# Designing a minibinder against ATP synthase subunit F

The target was A-type ATP synthase subunit F from Methanococcus maripaludis.

Target sequence: MRIGVVGDPDVVVGFRLAGLTDVYEVKSPEQAAKAIEELNNNSEIGLIITTERIGEQIRDSISGVKKIVVEVPDKNGPIVRENDPVKVLVRNAVGVDIK

Starting minibinder: SIVEALIPFAQAFAKVVIQVASGGDKEEVKEELNDFLEKVEEFLEEEEEEDEEEIEILQELQKWAKHLIETIEKMES

The predicted pose of the binder on its target:
């Protein structure tokens, strides 16, 4: 029984470093939905890992899946998405902000 | 039960993998991976002989966590 992953290009890099081979790199909700369907139909896949962002984009597709689907937050990562206080994250780590 | 444990273990593993992808501190990542491995091992000792499929998934998570530690250690040289 294997683990399948559906993620953005940035996310899948880490899973490939870990050695996983059933990793689907997706760049659109349509691609994500197809990847989820393929993993759900694969009898060797027992668990699917994806991100909360992808899950929200294709919620209907995931709700129909019978296998365990794990959604991981990536809210820590997207600096662009952060409320301009991206510096807050850096500040927390190093305290570089002089204001 | 083993089914109830699959989700939090898979989440913990995936969060550490994402830390690696985001350029996380290698020492912190290795520490978390070793803690993860210990927790899975303890859980499997308590839940032996339940569903083989779920046990196999947990063992796959252990395999990938160990492999990731090895990969990180190679990058340090």
């Amino acid at each position: 029984m294997r683990i399948g992953v559906v993620g953005d290009p940035d996310v899948v890099v880490g899973f490939r470093l870990a050695g996983l081979t059933d990793v689907y790199e997706v760049k659109s909700p349509e691609q994500a939905a197809k990847a989820i369907e393929e993993l759900n139909n694969n009898s060797e896949i027992g668990l699917i890992i994806t991100t909360e962002r992808i899950g929200e984009q294709i919620r209907d597709s995931i709700s129909g899946v019978k296998k365990i689907v794990v959604e991981v937050p990536d809210k820590n990562g997207p600096i662009v998405r952060e409320n301009d206080p991206v510096k807050v994250l850096v500040r927390n780590a190093v305290g570089v902000d002089i204001k | 039960s083993i089914v109830e444990a699959l989700i939090p273990f898979a989440q913990a593993f995936a969060k550490v993998v994402i830390q690696v992808a985001s350029g996380g501190d290698k020492e912190e990542v290795k520490e978390e991976l070793n803690d993860f491995l210990e927790k899975v091992e303890e859980f499997l000792e308590e839940e032996e002989e339940e569903d083989e499929e779920e046990i196999e998934i947990l063992q796959e998570l252990q395999k990938w966590a160990k492999h990731l530690i090895e990969t990180i250690e190679k990058m340090e040289s």

All structures and outcomes described here were predicted by computation, and none was measured.

## Contact positions on binder helices 1 and 3

The first variant combined I to Y at position 18, E to V at position 53 and H to F at position 67, and predicted affinity fell sharply. In the starting binder, I18 had touched target V72, E53 had met target M1, and H67 had hydrogen-bonded to the backbone of target A18. The variant could not be placed reliably, and no single substitution could be blamed.

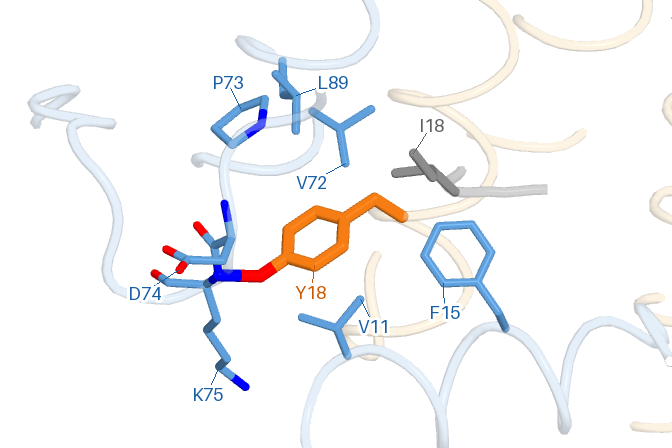
I to Y at position 18 near target V72, P73 and D74, with the old side chain gray, the new one orange and target residues blue. These views use one predicted model apiece and draw its polar contacts as dashes; the text follows the consensus of the predictions, so the two can differ.

With A to Y at position 10, the binder came out far behind in the prediction. Alanine had nestled against L47 and V70 on the target's strands, whereas tyrosine gave no dependable binding mode. A large ring probably did not fit where a methyl group had sat.

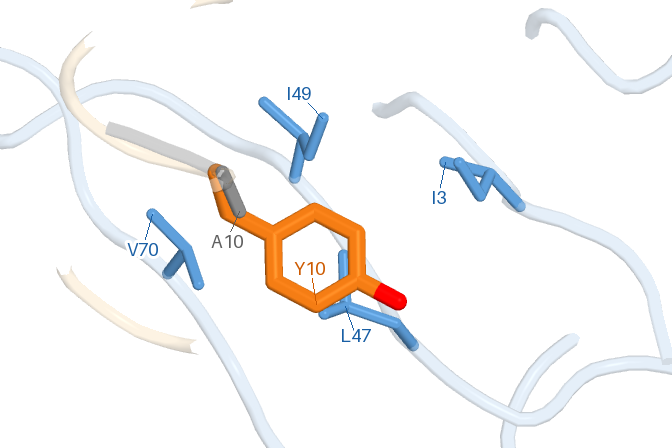
A to Y at position 10, laid onto the earlier pose beside target I3, L47, I49 and V70.

Changing H to M at position 67, in helix 3, lowered predicted affinity. Methionine only grazed target A18 and, lacking a side-chain donor, could not keep histidine's backbone hydrogen bond. Binder A10 and A14 also lost touch with target L47 and I49, respectively. The site seemed to prefer a polar group.

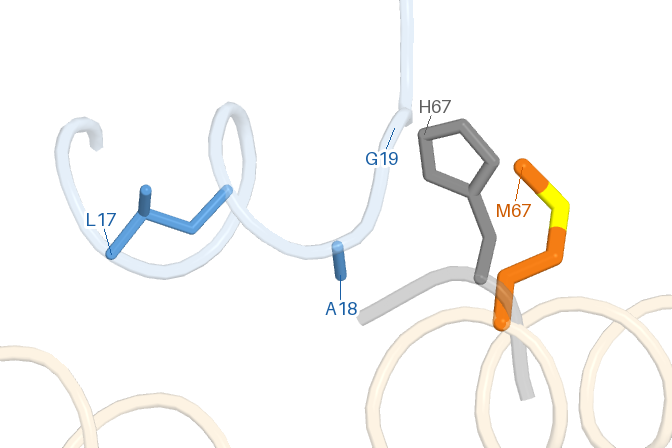
H to M at position 67 beside target L17, A18 and G19.

V to A at position 17 left predicted affinity essentially unchanged. The smaller side chain gave up target G14 but kept F15, while binder F13 reached target L20 and binder I18 reached target F15. These gains may have offset the loss.

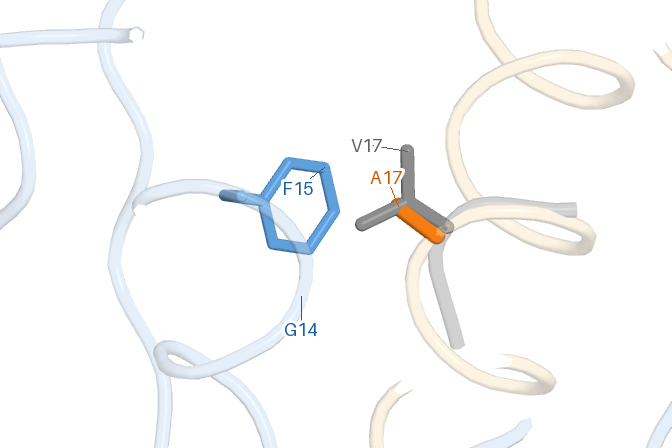
V to A at position 17 beside target G14 and F15.

Predicted affinity dropped steeply with A to K at position 14. Alanine had sat among target F15, I49 and V72, and lysine left the complex without a reliable structure. A long, charged side chain was probably both too large and too costly to bury there. The starting binder remained the working design.

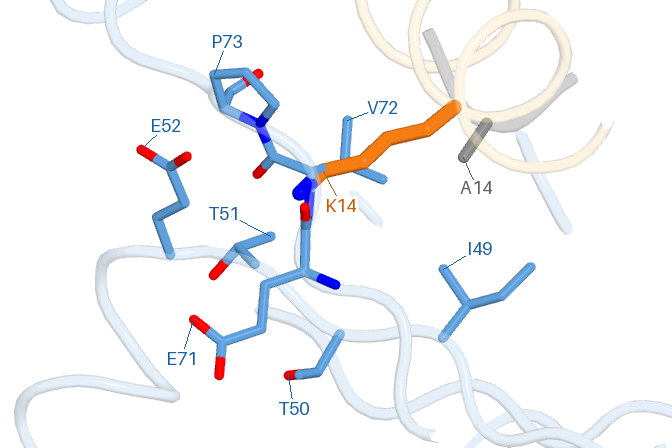
A to K at position 14, laid onto the earlier pose near target I49, E71 and V72.

## Early helix 1 and the helix 3 face

The variant with P to I at position 8 came out far ahead in the prediction and became the working design. Neither residue made steady contact with the target. Proline lacks the backbone NH that a helix uses for hydrogen bonding, so replacing it plausibly made helix 1 more regular. Binder V3 now reached target I68, binder I7 reached target V70, and binder Q11 hydrogen-bonded to the backbone of target E71, although binder A10 lost target L47.

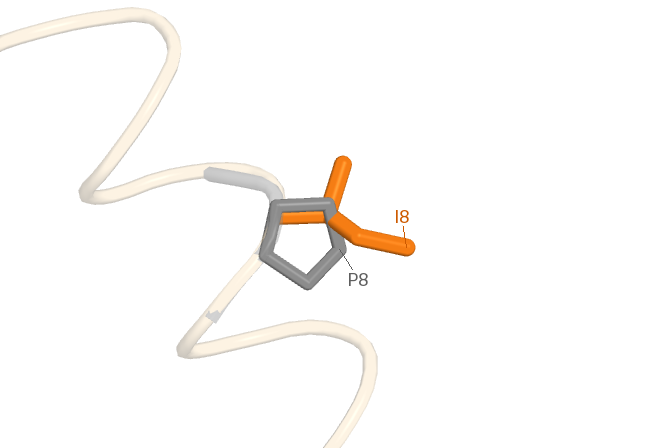
P to I at position 8, with the old binder laid onto the new pose and no target residue near enough to draw.

L to Y at position 68 made predicted affinity fall. Tyrosine touched target L17 and A18 just as leucine had, but the binder shifted and picked up other contacts, including binder I8 with target L89 and binder K39 with target V90. The contacts did not explain the decline, though the ring may have fitted less well than leucine.

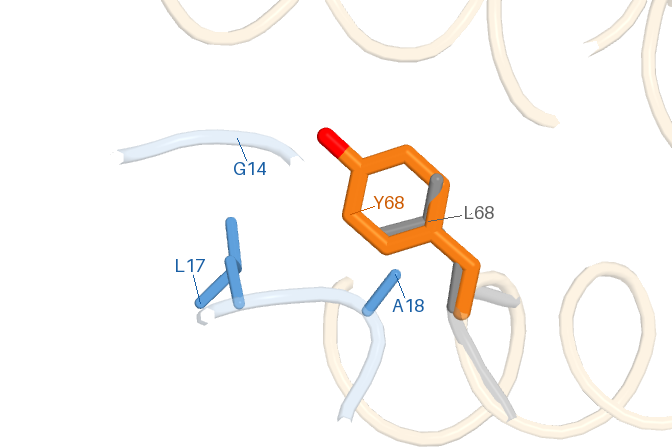
L to Y at position 68 near target G14, L17 and A18, with the old binder laid onto the new pose.

After I to L at position 7, the binder finished behind the working design in the prediction. Isoleucine had spanned target I68 and V70, while leucine reached only I68, and a new contact from binder L6 to that residue did not compensate. The two isomers differ in where they branch, so shape probably mattered here.

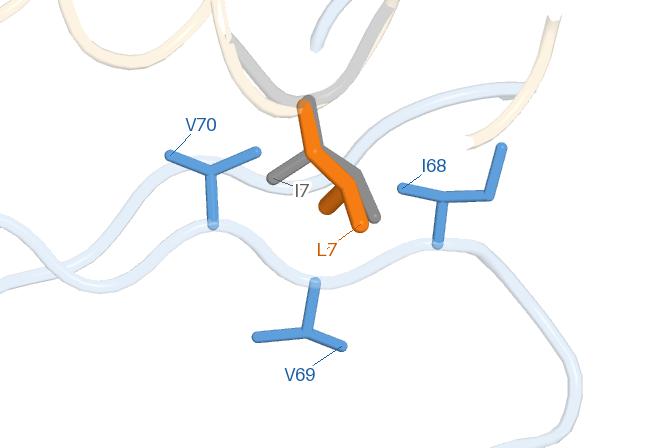
I to L at position 7 beside target I68, V69 and V70, with the old binder laid onto the new pose.

Three substitutions came together next: K to R at position 15, E to Y at position 54 and W to A at position 64. Predicted affinity rose, and all three entered the working design. Binder K15 had touched target P73, whereas arginine met V72 and formed a salt bridge with target D84. Binder Y54 added a contact with target I68 where glutamate had made no steady one. Binder W64 had covered target G19 and L20, but alanine only brushed A18 and L20. The binder also repositioned, so the gain could not be assigned to one change.

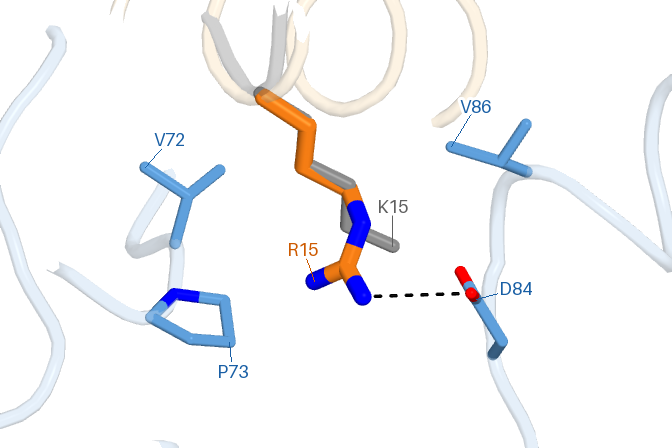
K to R at position 15 near target V72, P73 and D84, with the old binder laid onto the new pose.

Pairing I to V at position 57 with L to D at position 68 caused a large fall in predicted affinity. In a shifted pose, valine kept isoleucine's contacts with target M1, G46 and L47 and added I3. Aspartate kept target A18 but lost L17. A charge on this nonpolar patch was the likelier culprit, although neither substitution was tested alone.

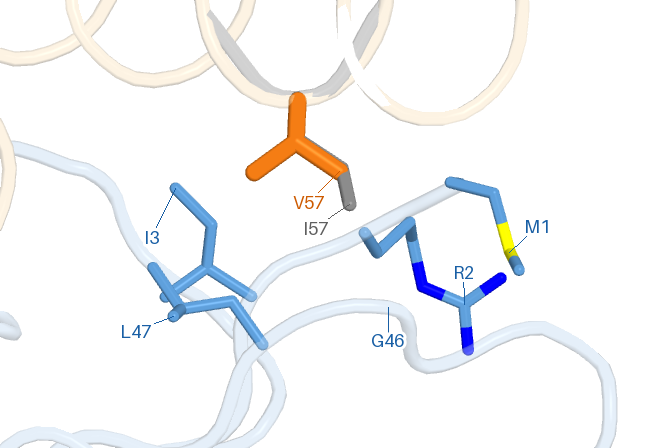
I to V at position 57 near target M1, I3, G46 and L47, with the old binder laid onto the new pose.

A to F at position 10 came out behind in the prediction. The ring added target I3 and I49 to alanine's partners, L47 and V70, but the binder moved. Binder I7 lost target I68, and binder E56 and I57 both lost target M1. As with tyrosine, bulk here seemed to disturb the overall fit, even though the residue itself touched more.

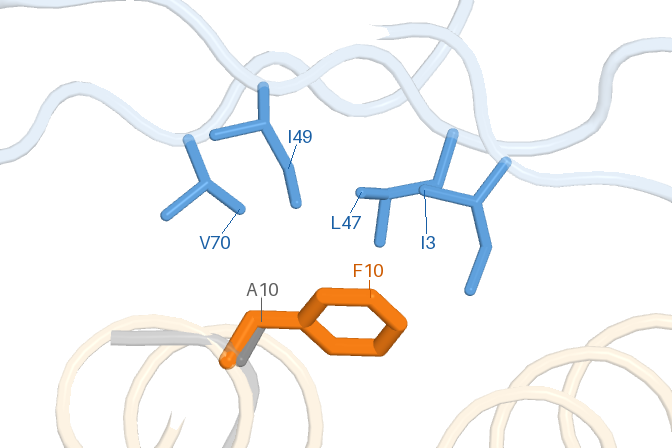
A to F at position 10 among target I3, L47, I49 and V70.

Predicted affinity held steady with H to Q at position 67, and histidine stayed. Glutamine kept target A18 but lost G19. Unlike methionine, it can donate hydrogen bonds, which may explain its being tolerated, though no such bond was seen.

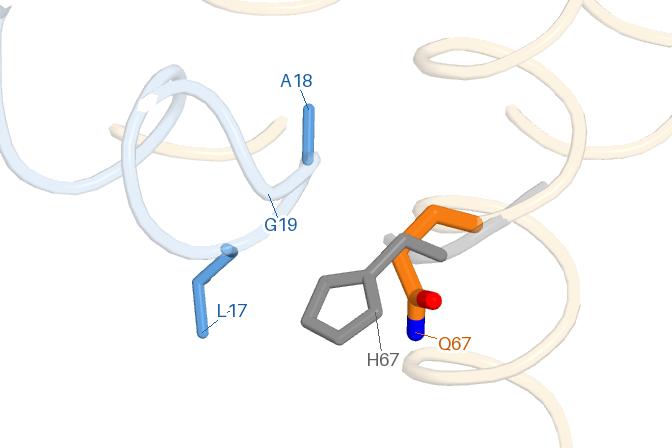
H to Q at position 67 beside target L17, A18 and G19.

## Helix 2 and the interface margins

A variant carrying L to V at position 6, E to T at position 28 and H to Q at position 67 finished level in the prediction and was not kept. Valine made firmer contact with target I68 than leucine had, position 28 stayed off the target, and glutamine again kept only target A18. The accompanying shift in pose brought no net benefit.

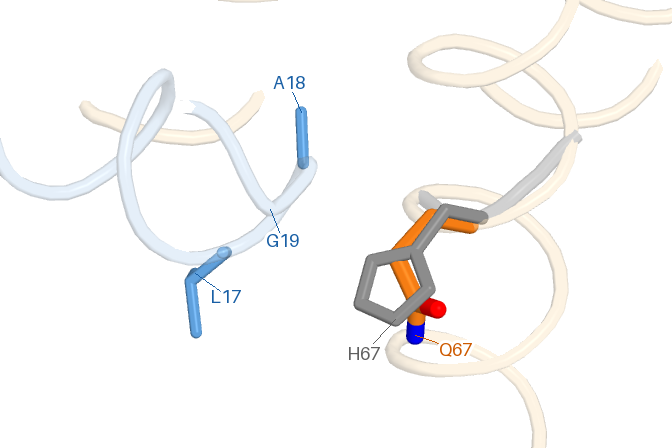
H to Q at position 67 in the three-substitution variant, near target L17, A18 and G19.

K to R at position 39 made no real difference to predicted affinity. This helix 2 position kept its positive charge, and neither side chain engaged the target consistently.

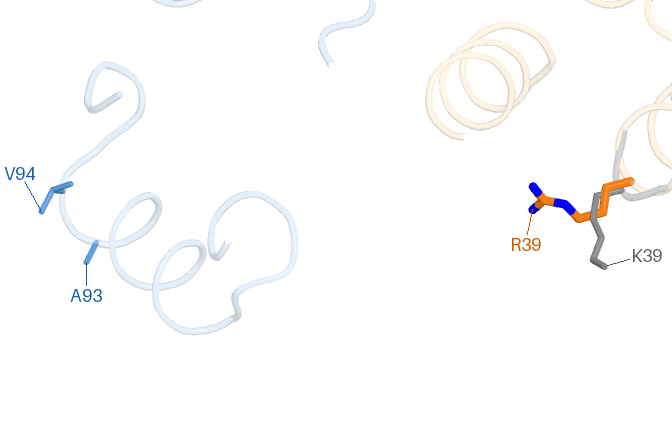
K to R at position 39, with target A93 and V94.

For D to N at position 35, the prediction was also a tie. Neither residue had a lasting target contact, so removing the charge apparently mattered little.

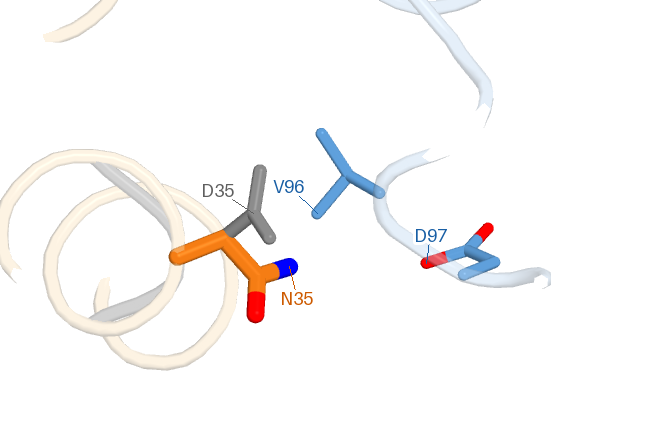
D to N at position 35 with target V96 and D97, the old binder laid onto the new pose.

Together, F to M at position 9 and F to H at position 13 put the binder far behind in the prediction. Position 9 had no steady target contact either way, but histidine lost the contact that binder F13 had made with target F15, and the pose changed. The two phenylalanines may also have supported the binder's own core, and their effects could not be separated.

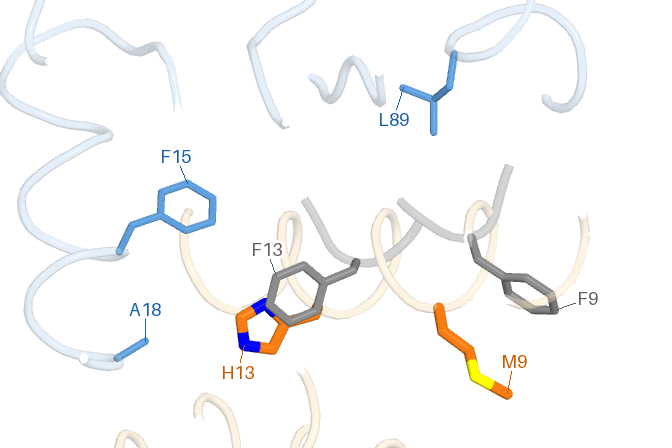
F to H at position 13 and F to M at position 9, with target F15, A18 and L89.

Predicted affinity rose with V to L at position 16 plus A to V at position 21, and this variant became the working design. Position 16 remained off the target. Binder A21 had lightly touched target D10, V11 and G14, and valine just as lightly touched D10, V13 and G14. These contacts offered little explanation, although leucine's greater helix preference might have helped.

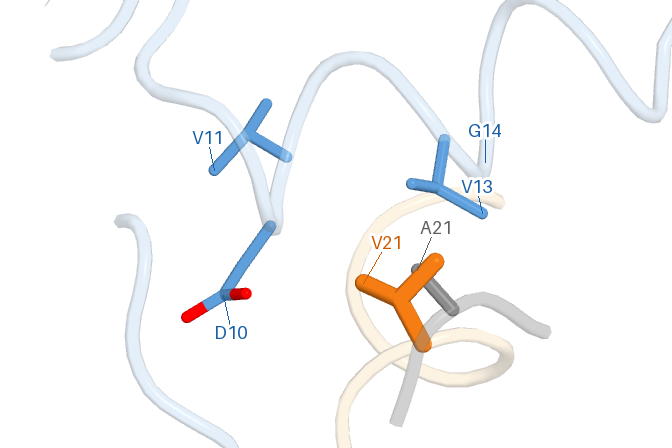
A to V at position 21 near target D10, V11, V13 and G14.

Combining I to V at position 18 with E to D at position 53 left predicted affinity about where it was. Valine kept target D74 but lost V11, aspartate still met target M1, and binder Q11 lost its hydrogen bond to target E71. Neither substitution was adopted.

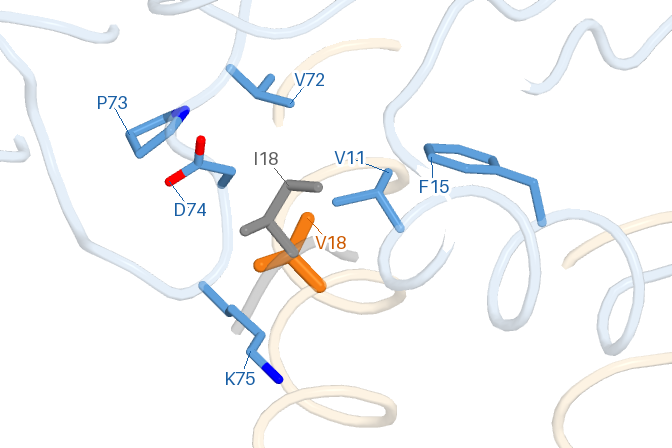
I to V at position 18 near target V11, F15 and D74.

On its own, E to D at position 53 came out even in the prediction and was not retained. The shorter acid still reached target M1, suggesting that the extra length was unnecessary.

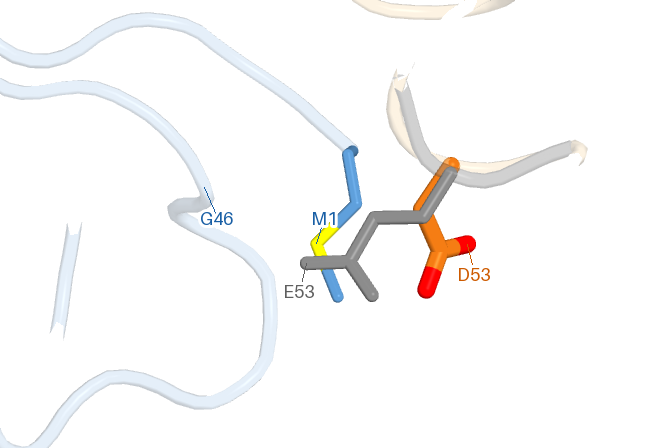
E to D at position 53 beside target M1 and G46.

## The whole interface

The best design carried I8, R15, L16, V21, Y54 and A64. It came out far ahead of the starting binder in the prediction, with a confidently modelled interface.

Final sequence: SIVEALIIFAQAFARLVIQVVSGGDKEEVKEELNDFLEKVEEFLEEEEEEDEEYIEILQELQKAAKHLIETIEKMES

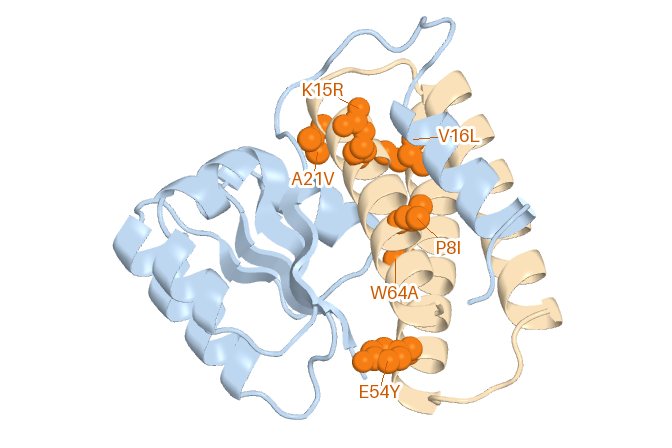
The final complex, with the target pale blue, the binder pale orange and side chains that differ from the start shown as orange spheres.

The predictions favored a closely fitting, largely nonpolar surface on two helices. In binder helix 1, they favored small residues at positions 10 and 14, against target L47, V70, F15 and V72, and isoleucine at position 7, against target I68. Binder F13 and V17 also met target F15, while binder Q11 bonded to the target's backbone at E71.

In binder helix 3, E56, I57 and L61 covered target M1, L47 and I3, respectively. The predictions favored leucine at position 68, against target L17 and A18, and histidine or glutamine at position 67. Binder R15, Y54 and A64 were favored as a group, as were L16 and V21, while the helix 2 substitutions tried had little effect.

The predictions argued against proline at position 8, rings at position 10, lysine at position 14, methionine at position 67, tyrosine and probably aspartate at position 68, and replacing F9 and F13 together.